Editing a nanobody against a nicotinamide N-methyltransferase-like protein

The target is a nicotinamide N-methyltransferase-like protein from Gnathostomata.

Target sequence: MEIGFSDGDYYEEKFDSRVFLETYFNSTFGHRQENEFLAFTLKNLVNVFSSGPKFRRLLEIGSGPCLHFALCASGHATEMVLSDFVPSNCQEIELWLKNDAGAFDWSHFAKLVCELEGNREKWTEKERKLRDSIKQVLRCDVNQTNPLDPVELEPVDCLMTSLCLEVACKDKAAYCAALRNVTALLKPGGVLIMNGVLNQTFYTVNNHKFSCVKFDQAFLRNILKEVGYEIEQLEIFDGLDKSQNTLSDFNAIFFLVAQKNKNAPC

Starting nanobody, numbered sequentially along its chain: QVQLVESGGGLVQAEGSLRLSCLVSGDLFNKMSMGWYRQAPGKQREFVARIYINGLTDYADSVRGRFTISKDNSKKTLYLQMGSLQPEDTAVYYCRLSLLVSYWGQGTQVTVSS

Computed backbone of the complex, before any changes:
Amino acid sequence: MEIGFSDGDYYEEKFDSRVFLETYFNSTFGHRQENEFLAFTLKNLVNVFSSGPKFRRLLEIGSGPCLHFALCASGHATEMVLSDFVPSNCQEIELWLKNDAGAFDWSHFAKLVCELEGNREKWTEKERKLRDSIKQVLRCDVNQTNPLDPVELEPVDCLMTSLCLEVACKDKAAYCAALRNVTALLKPGGVLIMNGVLNQTFYTVNNHKFSCVKFDQAFLRNILKEVGYEIEQLEIFDGLDKSQNTLSDFNAIFFLVAQKNKNAPC
Amino acid sequence: QVQLVESGGGLVQAEGSLRLSCLVSGDLFNKMSMGWYRQAPGKQREFVARIYINGLTDYADSVRGRFTISKDNSKKTLYLQMGSLQPEDTAVYYCRLSLLVSYWGQGTQVTVSS
Repeated sequence: MEIGFSDGDYYEEKFDSRVFLETYFNSTFGHRQENEFLAFTLKNLVNVFSSGPKFRRLLEIGSGPCLHFALCASGHATEMVLSDFVPSNCQEIELWLKNDAGAFDWSHFAKLVCELEGNREKWTEKERKLRDSIKQVLRCDVNQTNPLDPVELEPVDCLMTSLCLEVACKDKAAYCAALRNVTALLKPGGVLIMNGVLNQTFYTVNNHKFSCVKFDQAFLRNILKEVGYEIEQLEIFDGLDKSQNTLSDFNAIFFLVAQKNKNAPC
Repeated sequence: QVQLVESGGGLVQAEGSLRLSCLVSGDLFNKMSMGWYRQAPGKQREFVARIYINGLTDYADSVRGRFTISKDNSKKTLYLQMGSLQPEDTAVYYCRLSLLVSYWGQGTQVTVSS
């Protein structure tokens, strides 16, 4: 049976940040579908950040309790702002920023990112640079015209988002509206980095299912053009072994880089 | 440092074919998306085709079904196979590498006569 939309009250009641981290961000790589997803994502992020100039300010929308995107951006942005809808997710990030003994251990990701960059021995420096670069952790709601309301952030040079819009929105129309809302936070000519899933209807945390907007590659390409992006990179990975996955039902993952048009009407 | 060198342009009759090549020097060949753009006299440069890092392709509607973009990793070369050429395809064709920044070739002239 198809599940109903998972709204904000449902997320605040049922979404367990630590269980999410333990379910999807376990330190074992190369043994499960989630590890292949993370390997795909990290390789693409490292390639992107190594290929261009340093950003002055980067915003992550919908970070969850996670730092793997931000770790890839460490050293490649002067200032970072992270944001999420669920307060306990923001709290997990704050614990890590304070180096609290209860924080989730991201060192295996820091080591992996540095290895992909060719400098595994510098992983403690990678973490230090990240802690220095993160200036704020904000609440966000992509369904609001200003997702960071009441904070009015100057438009950023780079916007990153992963697995956020498709789970925050009840349908494709809401997805398009949310994409427009977050796009307003990005400078004209700014860079969008997006990672997500195709044809997913749910994912699972602590035996609770959370809804996802189902869409395919054609929809994604079309809405990005409609909102005013030119896609500079698009990678689809559909070779995942899903034979034992009961936690989610996606059939492919995507990674894209797009540039917001400087002169786009709208 | 990166250089892009186009070749394979020339004069061809309508309904003819050409294959353009773009040799990429340097280490960026499989680290960036690659594409072809064209500019006719008095017009703005327009997108023709793109091949993404892992092989997905995209085409302008005006060339879809007639042109094929491809690459050869061992030769570090991007190709554009152009078929069913029409006078409207007359332009200077440019090779592009892009991700966060763009690199452009010098261009190669394609002229399609009636």

All structures and binding changes described here are computational predictions, not experimental observations.

The first mutant is N54→Q in the binder's CDR2, where the asparagine hydrogen-bonds to and rests against target E235. It is predicted to bind better and becomes the running best. Q54 stays against E235, now bonding through its backbone. Elsewhere, binder Y37 loses its hydrogen bond to target E230, and binder L100 trades target V48 and F55 for P53 and V257. The longer amide may fit more comfortably, though these mixed changes give no clear reason.

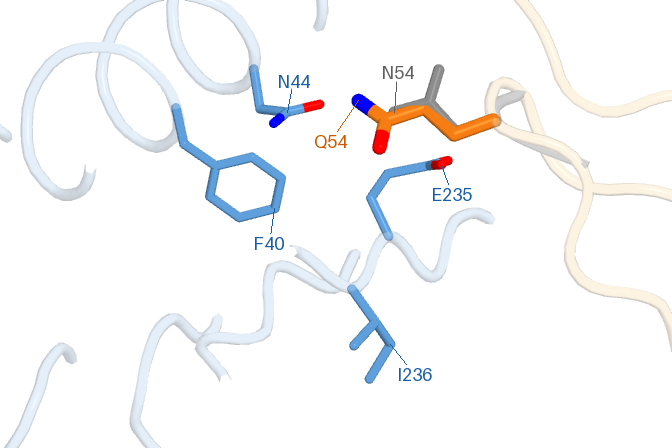
N54→Q near target F40, E235 and I236, with the old side chain gray, the new one orange and target residues blue. Only one of the repeated predictions is pictured each time, with dashes for its possible hydrogen bonds; a bond that most other predictions lack is treated as absent in the text.

Next comes S33→R + L100→H. In CDR1, S33 hydrogen-bonds to the backbone of target E232. In CDR3, L100 lies against target P53, V191 and V257 and makes a backbone hydrogen bond to E232. The mutant is far less likely to bind, by the model, which cannot place it reliably. Arginine may crowd the serine's site, and histidine may be too polar for the leucine's, but the pairing cannot separate these effects.

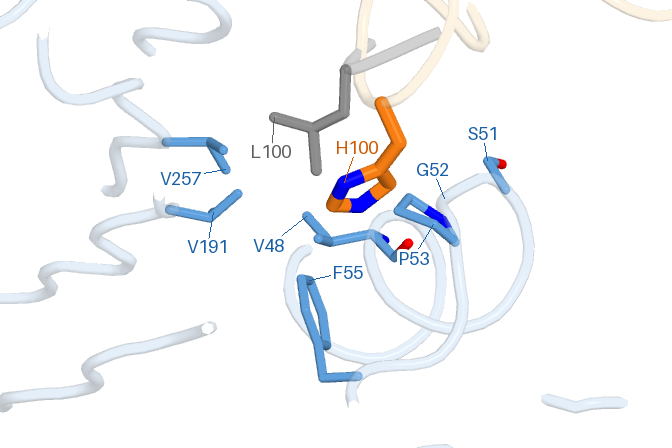
L100→H, laid onto the earlier pose, near target V48, P53, F55, V191 and V257.

Y52→F + L99→I alters CDR2 and CDR3. Y52 lies along target strand residues I231 to L234, while L99 touches target V48, Q233 and V257. The pair is computed to be favorable and joins the running best. F52 keeps the ring's contacts, suggesting that the hydroxyl is dispensable, and I99 keeps V48 and V257 but leaves Q233. Binder L100 regains V48 and F55 while losing V257, and binder D58 loses its salt bridge to target R221. A snugger hydrophobic fit is plausible, although neither edit can be credited alone.

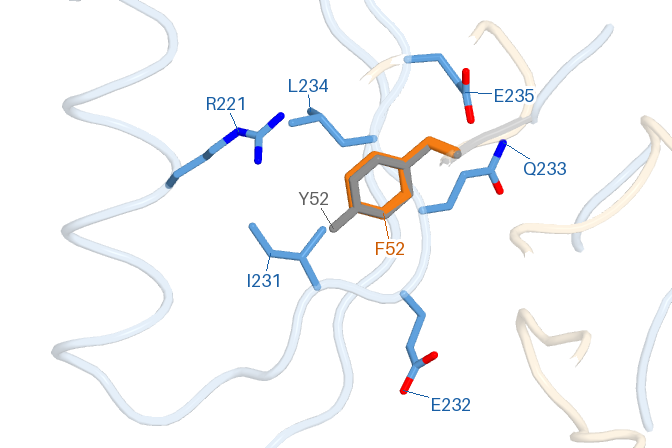
Y52→F beside target I231, E232, Q233 and L234.

M32→F changes a CDR1 residue with no consistent target contact. This mutant is a poorer predicted binder and is set aside. F32 reaches target S51, and binder V101 now touches target G52, so the contacts do not explain the decline. The rigid ring may disturb its own loop.

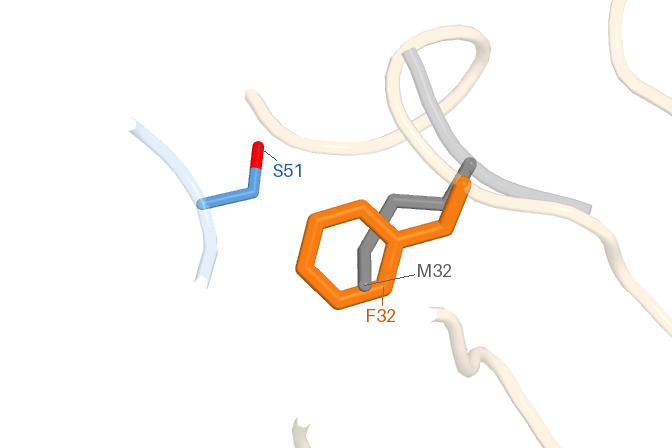
M32→F near target S51.

S33→R on its own replaces the serine that bonds to the backbone of target E232. It is predicted to weaken binding greatly, and no dependable pose emerges. Although arginine could in principle pair with a glutamate, this site probably has room only for a short side chain. The edit could account for the earlier double mutant's result, leaving the effect of L100→H unknown.

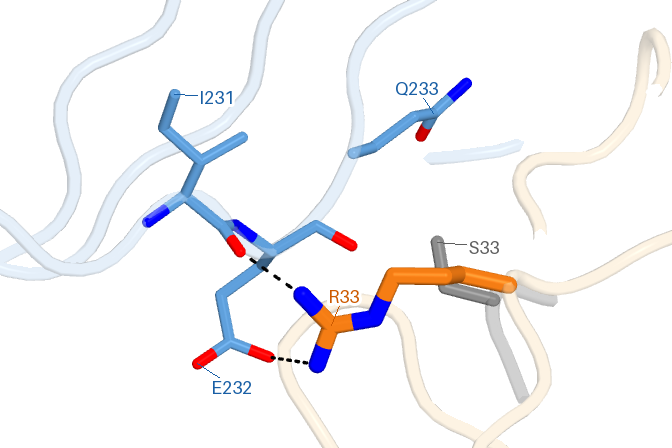
S33→R near target I231, E232 and Q233.

K31→H edits a CDR1 residue whose backbone hydrogen-bonds to target N47. The mutant is predicted to bind worse and is not kept. H31 preserves that bond, and binder V101 gains contact with target G52. The cause is not apparent from the contacts.

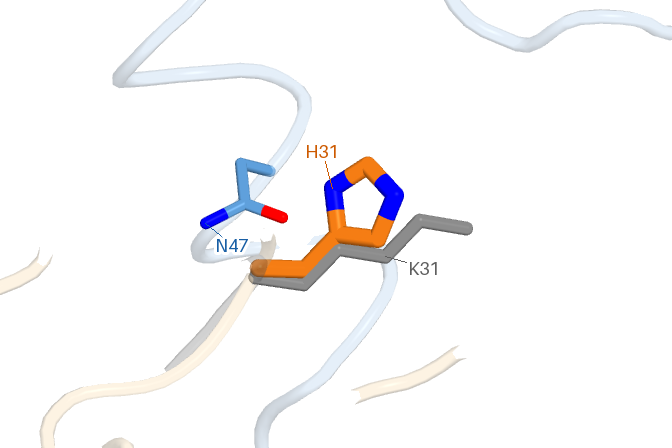
K31→H beside target N47.

S33→D + S98→D replaces the CDR1 serine bonded to the backbone of target E232 and a CDR3 serine bonded to the same glutamate. The combination is computed to be strongly unfavorable, and the binder's position becomes uncertain. Both edits bring negative charge toward an acidic residue, making repulsion a likely cause, though their shares are unknown.

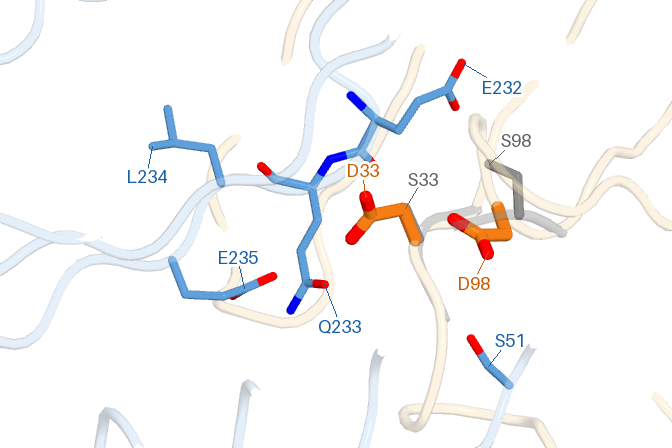
S33→D + S98→D, laid onto the earlier pose, near target S51, E232 and Q233.

In Q54→N + S98→Y, the original residues are the glutamine against target E235 and the serine bonded to target E232. The mutant is a much poorer predicted binder, with no trustworthy pose, and is dropped. Because N54 is compatible with binding in the starting model, suspicion falls mainly on the tyrosine, which may be too large for the serine's place.

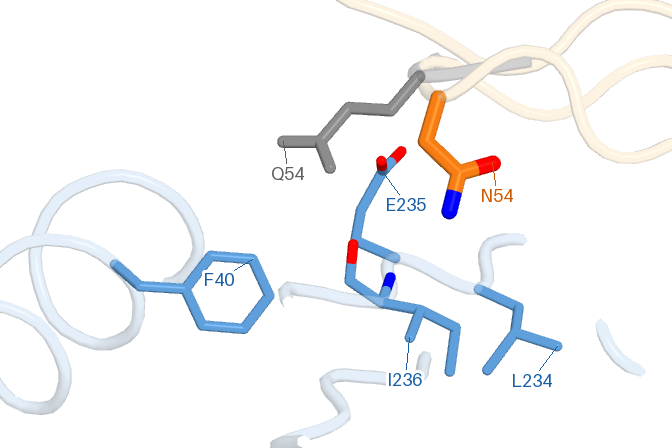
Q54→N near target F40, L234, E235 and I236.

S33→T + R50→K changes residues that hold the target's backbone: S33 at E232, and R50, in CDR2, at I231. The pair is predicted to strengthen binding and is carried forward. Both hydrogen bonds survive, K50 makes a salt bridge with target E230, as R50 does in the starting design, and binder I99 gains contact with target Q233. Threonine retains a compact hydroxyl, while the slimmer lysine may reach E230 more readily. Either edit or both could be responsible.

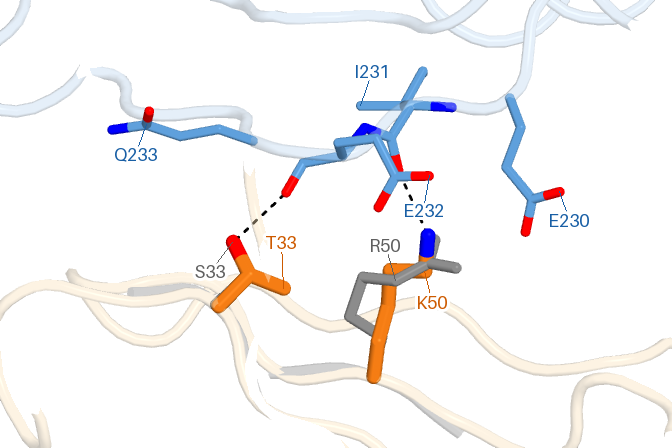
S33→T + R50→K along target E230, I231, E232 and Q233.

R96→S replaces the CDR3 arginine that forms a salt bridge with target E232. By the model, this mutant is much less likely to bind, so R96 stays. The serine makes no lasting target contact. Binder S98 also loses its bond to E232, I99 leaves target Q233, and L100 leaves target V48. The arginine therefore appears both to balance the glutamate's charge and to hold CDR3 in place.

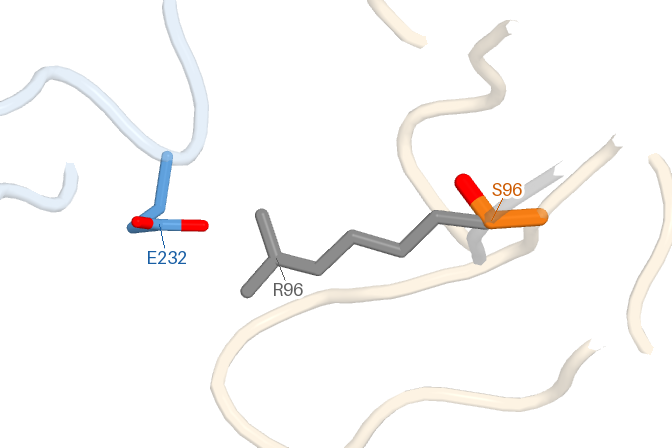
R96→S near target E232.

K31→N + V101→T involves the lysine whose backbone bonds to target N47 and a CDR3 valine that only grazes target S51, G52 and P53. Predicted binding is essentially unchanged, as is the running best. N31 keeps the backbone bond and also rests against N47, while T101 hydrogen-bonds to the backbone of S51. These polar contacts may merely replace interactions with water, or the edits may offset each other.

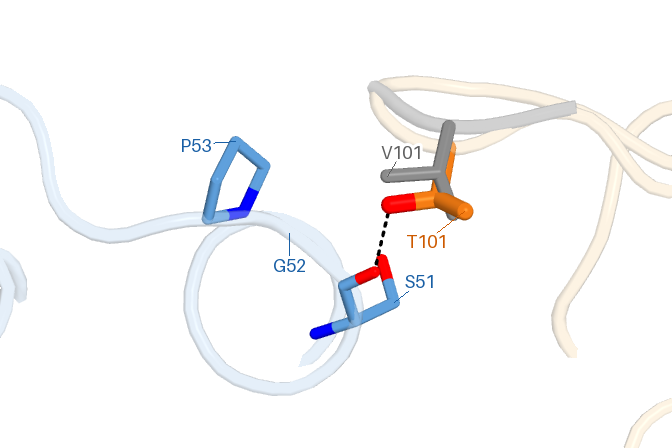
V101→T near target S51, G52 and P53.

L56→W + L100→T changes two leucines. L56, in CDR2, touches target L234 and I236, and L100 nestles among target V48, G52, F55 and V191. The mutant is predicted to bind far worse and is discarded. W56 retains only I236, and T100 only F55 and V191, although binder Q54 gains packing and a hydrogen bond at I236. Lost hydrophobic contact at either site may be the cause: tryptophan is much bulkier than leucine, and threonine is shorter and more polar.

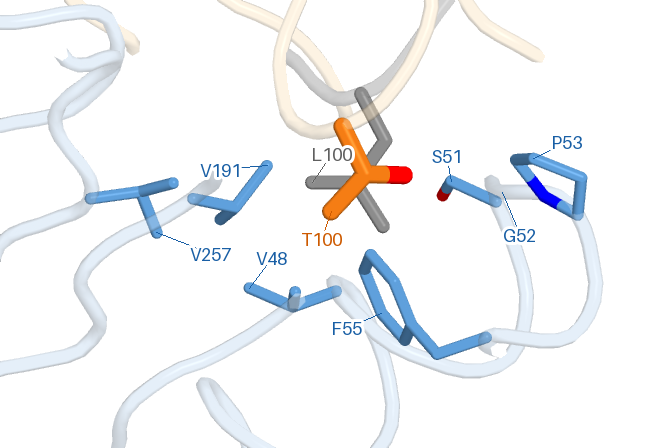
L100→T near target V48, G52, F55 and V191.

L56→G + D58→W replaces the leucine against target L234 and I236 and the CDR2 aspartate now paired with target K225. This is computed to be highly unfavorable, leaving no credible pose. Glycine removes a hydrophobic side chain, and tryptophan puts an uncharged ring beside a basic stretch of helix. Either could undermine this end of the interface.

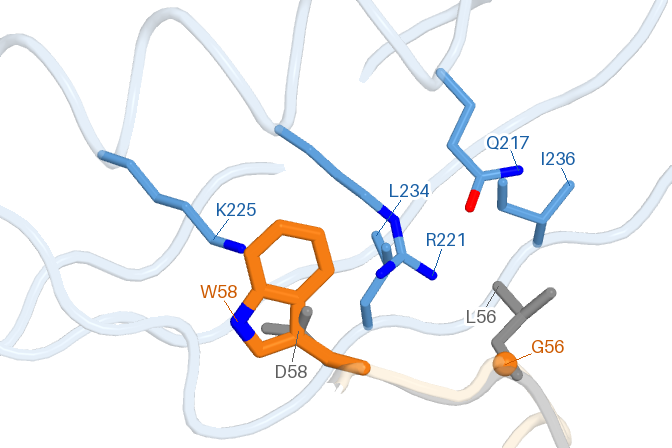
L56→G + D58→W, laid onto the earlier pose, near target R221, K225, L234 and I236.

F52→L + S98→P changes the ring lying along target I231 to L234 and the serine bonded to target E232. The mutant is predicted to bind much worse, and the model finds no convincing arrangement for it. Leucine offers less flat surface, while proline removes the hydroxyl and constrains the CDR3 backbone. Their separate effects are unresolved.

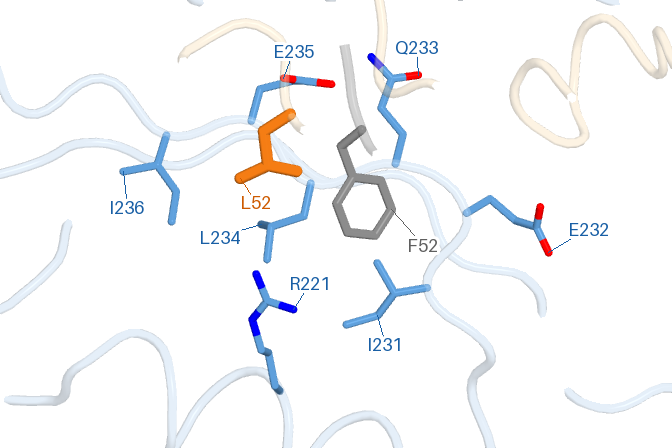
F52→L beside target I231, E232, Q233 and L234.

The best design overall carries S33→T + R50→K + Y52→F + N54→Q + L99→I. It is predicted to bind far better than the starting nanobody, with a confidently modelled interface.

Final sequence: QVQLVESGGGLVQAEGSLRLSCLVSGDLFNKMTMGWYRQAPGKQREFVAKIFIQGLTDYADSVRGRFTISKDNSKKTLYLQMGSLQPEDTAVYYCRLSILVSYWGQGTQVTVSS

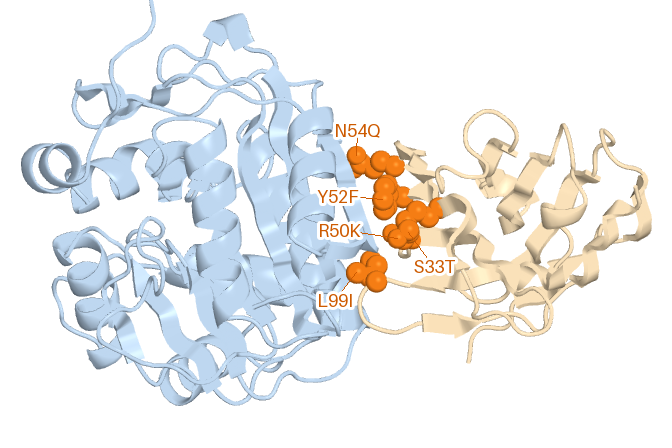
The final complex, with the target pale blue, the binder pale orange and side chains that differ from the start as orange spheres.

The predictions favor a binder that follows the target strand from E230 to I236. Around target E232, they favor arginine at binder position 96 and small hydroxyl side chains at 33 and 98. Lysine at binder 50 pairs with target E230, phenylalanine at 52 covers the strand, and glutamine at 54 suits E235. On one flank, binder L56 meets target L234 and I236 while D58 pairs with target K225. On the other, binder I99 and L100 supply aliphatic side chains for the surface formed by target V48, F55, V191 and V257.

The clearest things to avoid, by the model, are serine in place of binder R96 and arginine at 33, followed by phenylalanine at 32 and histidine at 31. Paired edits also caution against acidic residues near target E232, tyrosine or proline at binder 98, and replacing the leucines at 56 and 100. The favored edits are all conservative, refining the fit while preserving charge and hydrophobic character.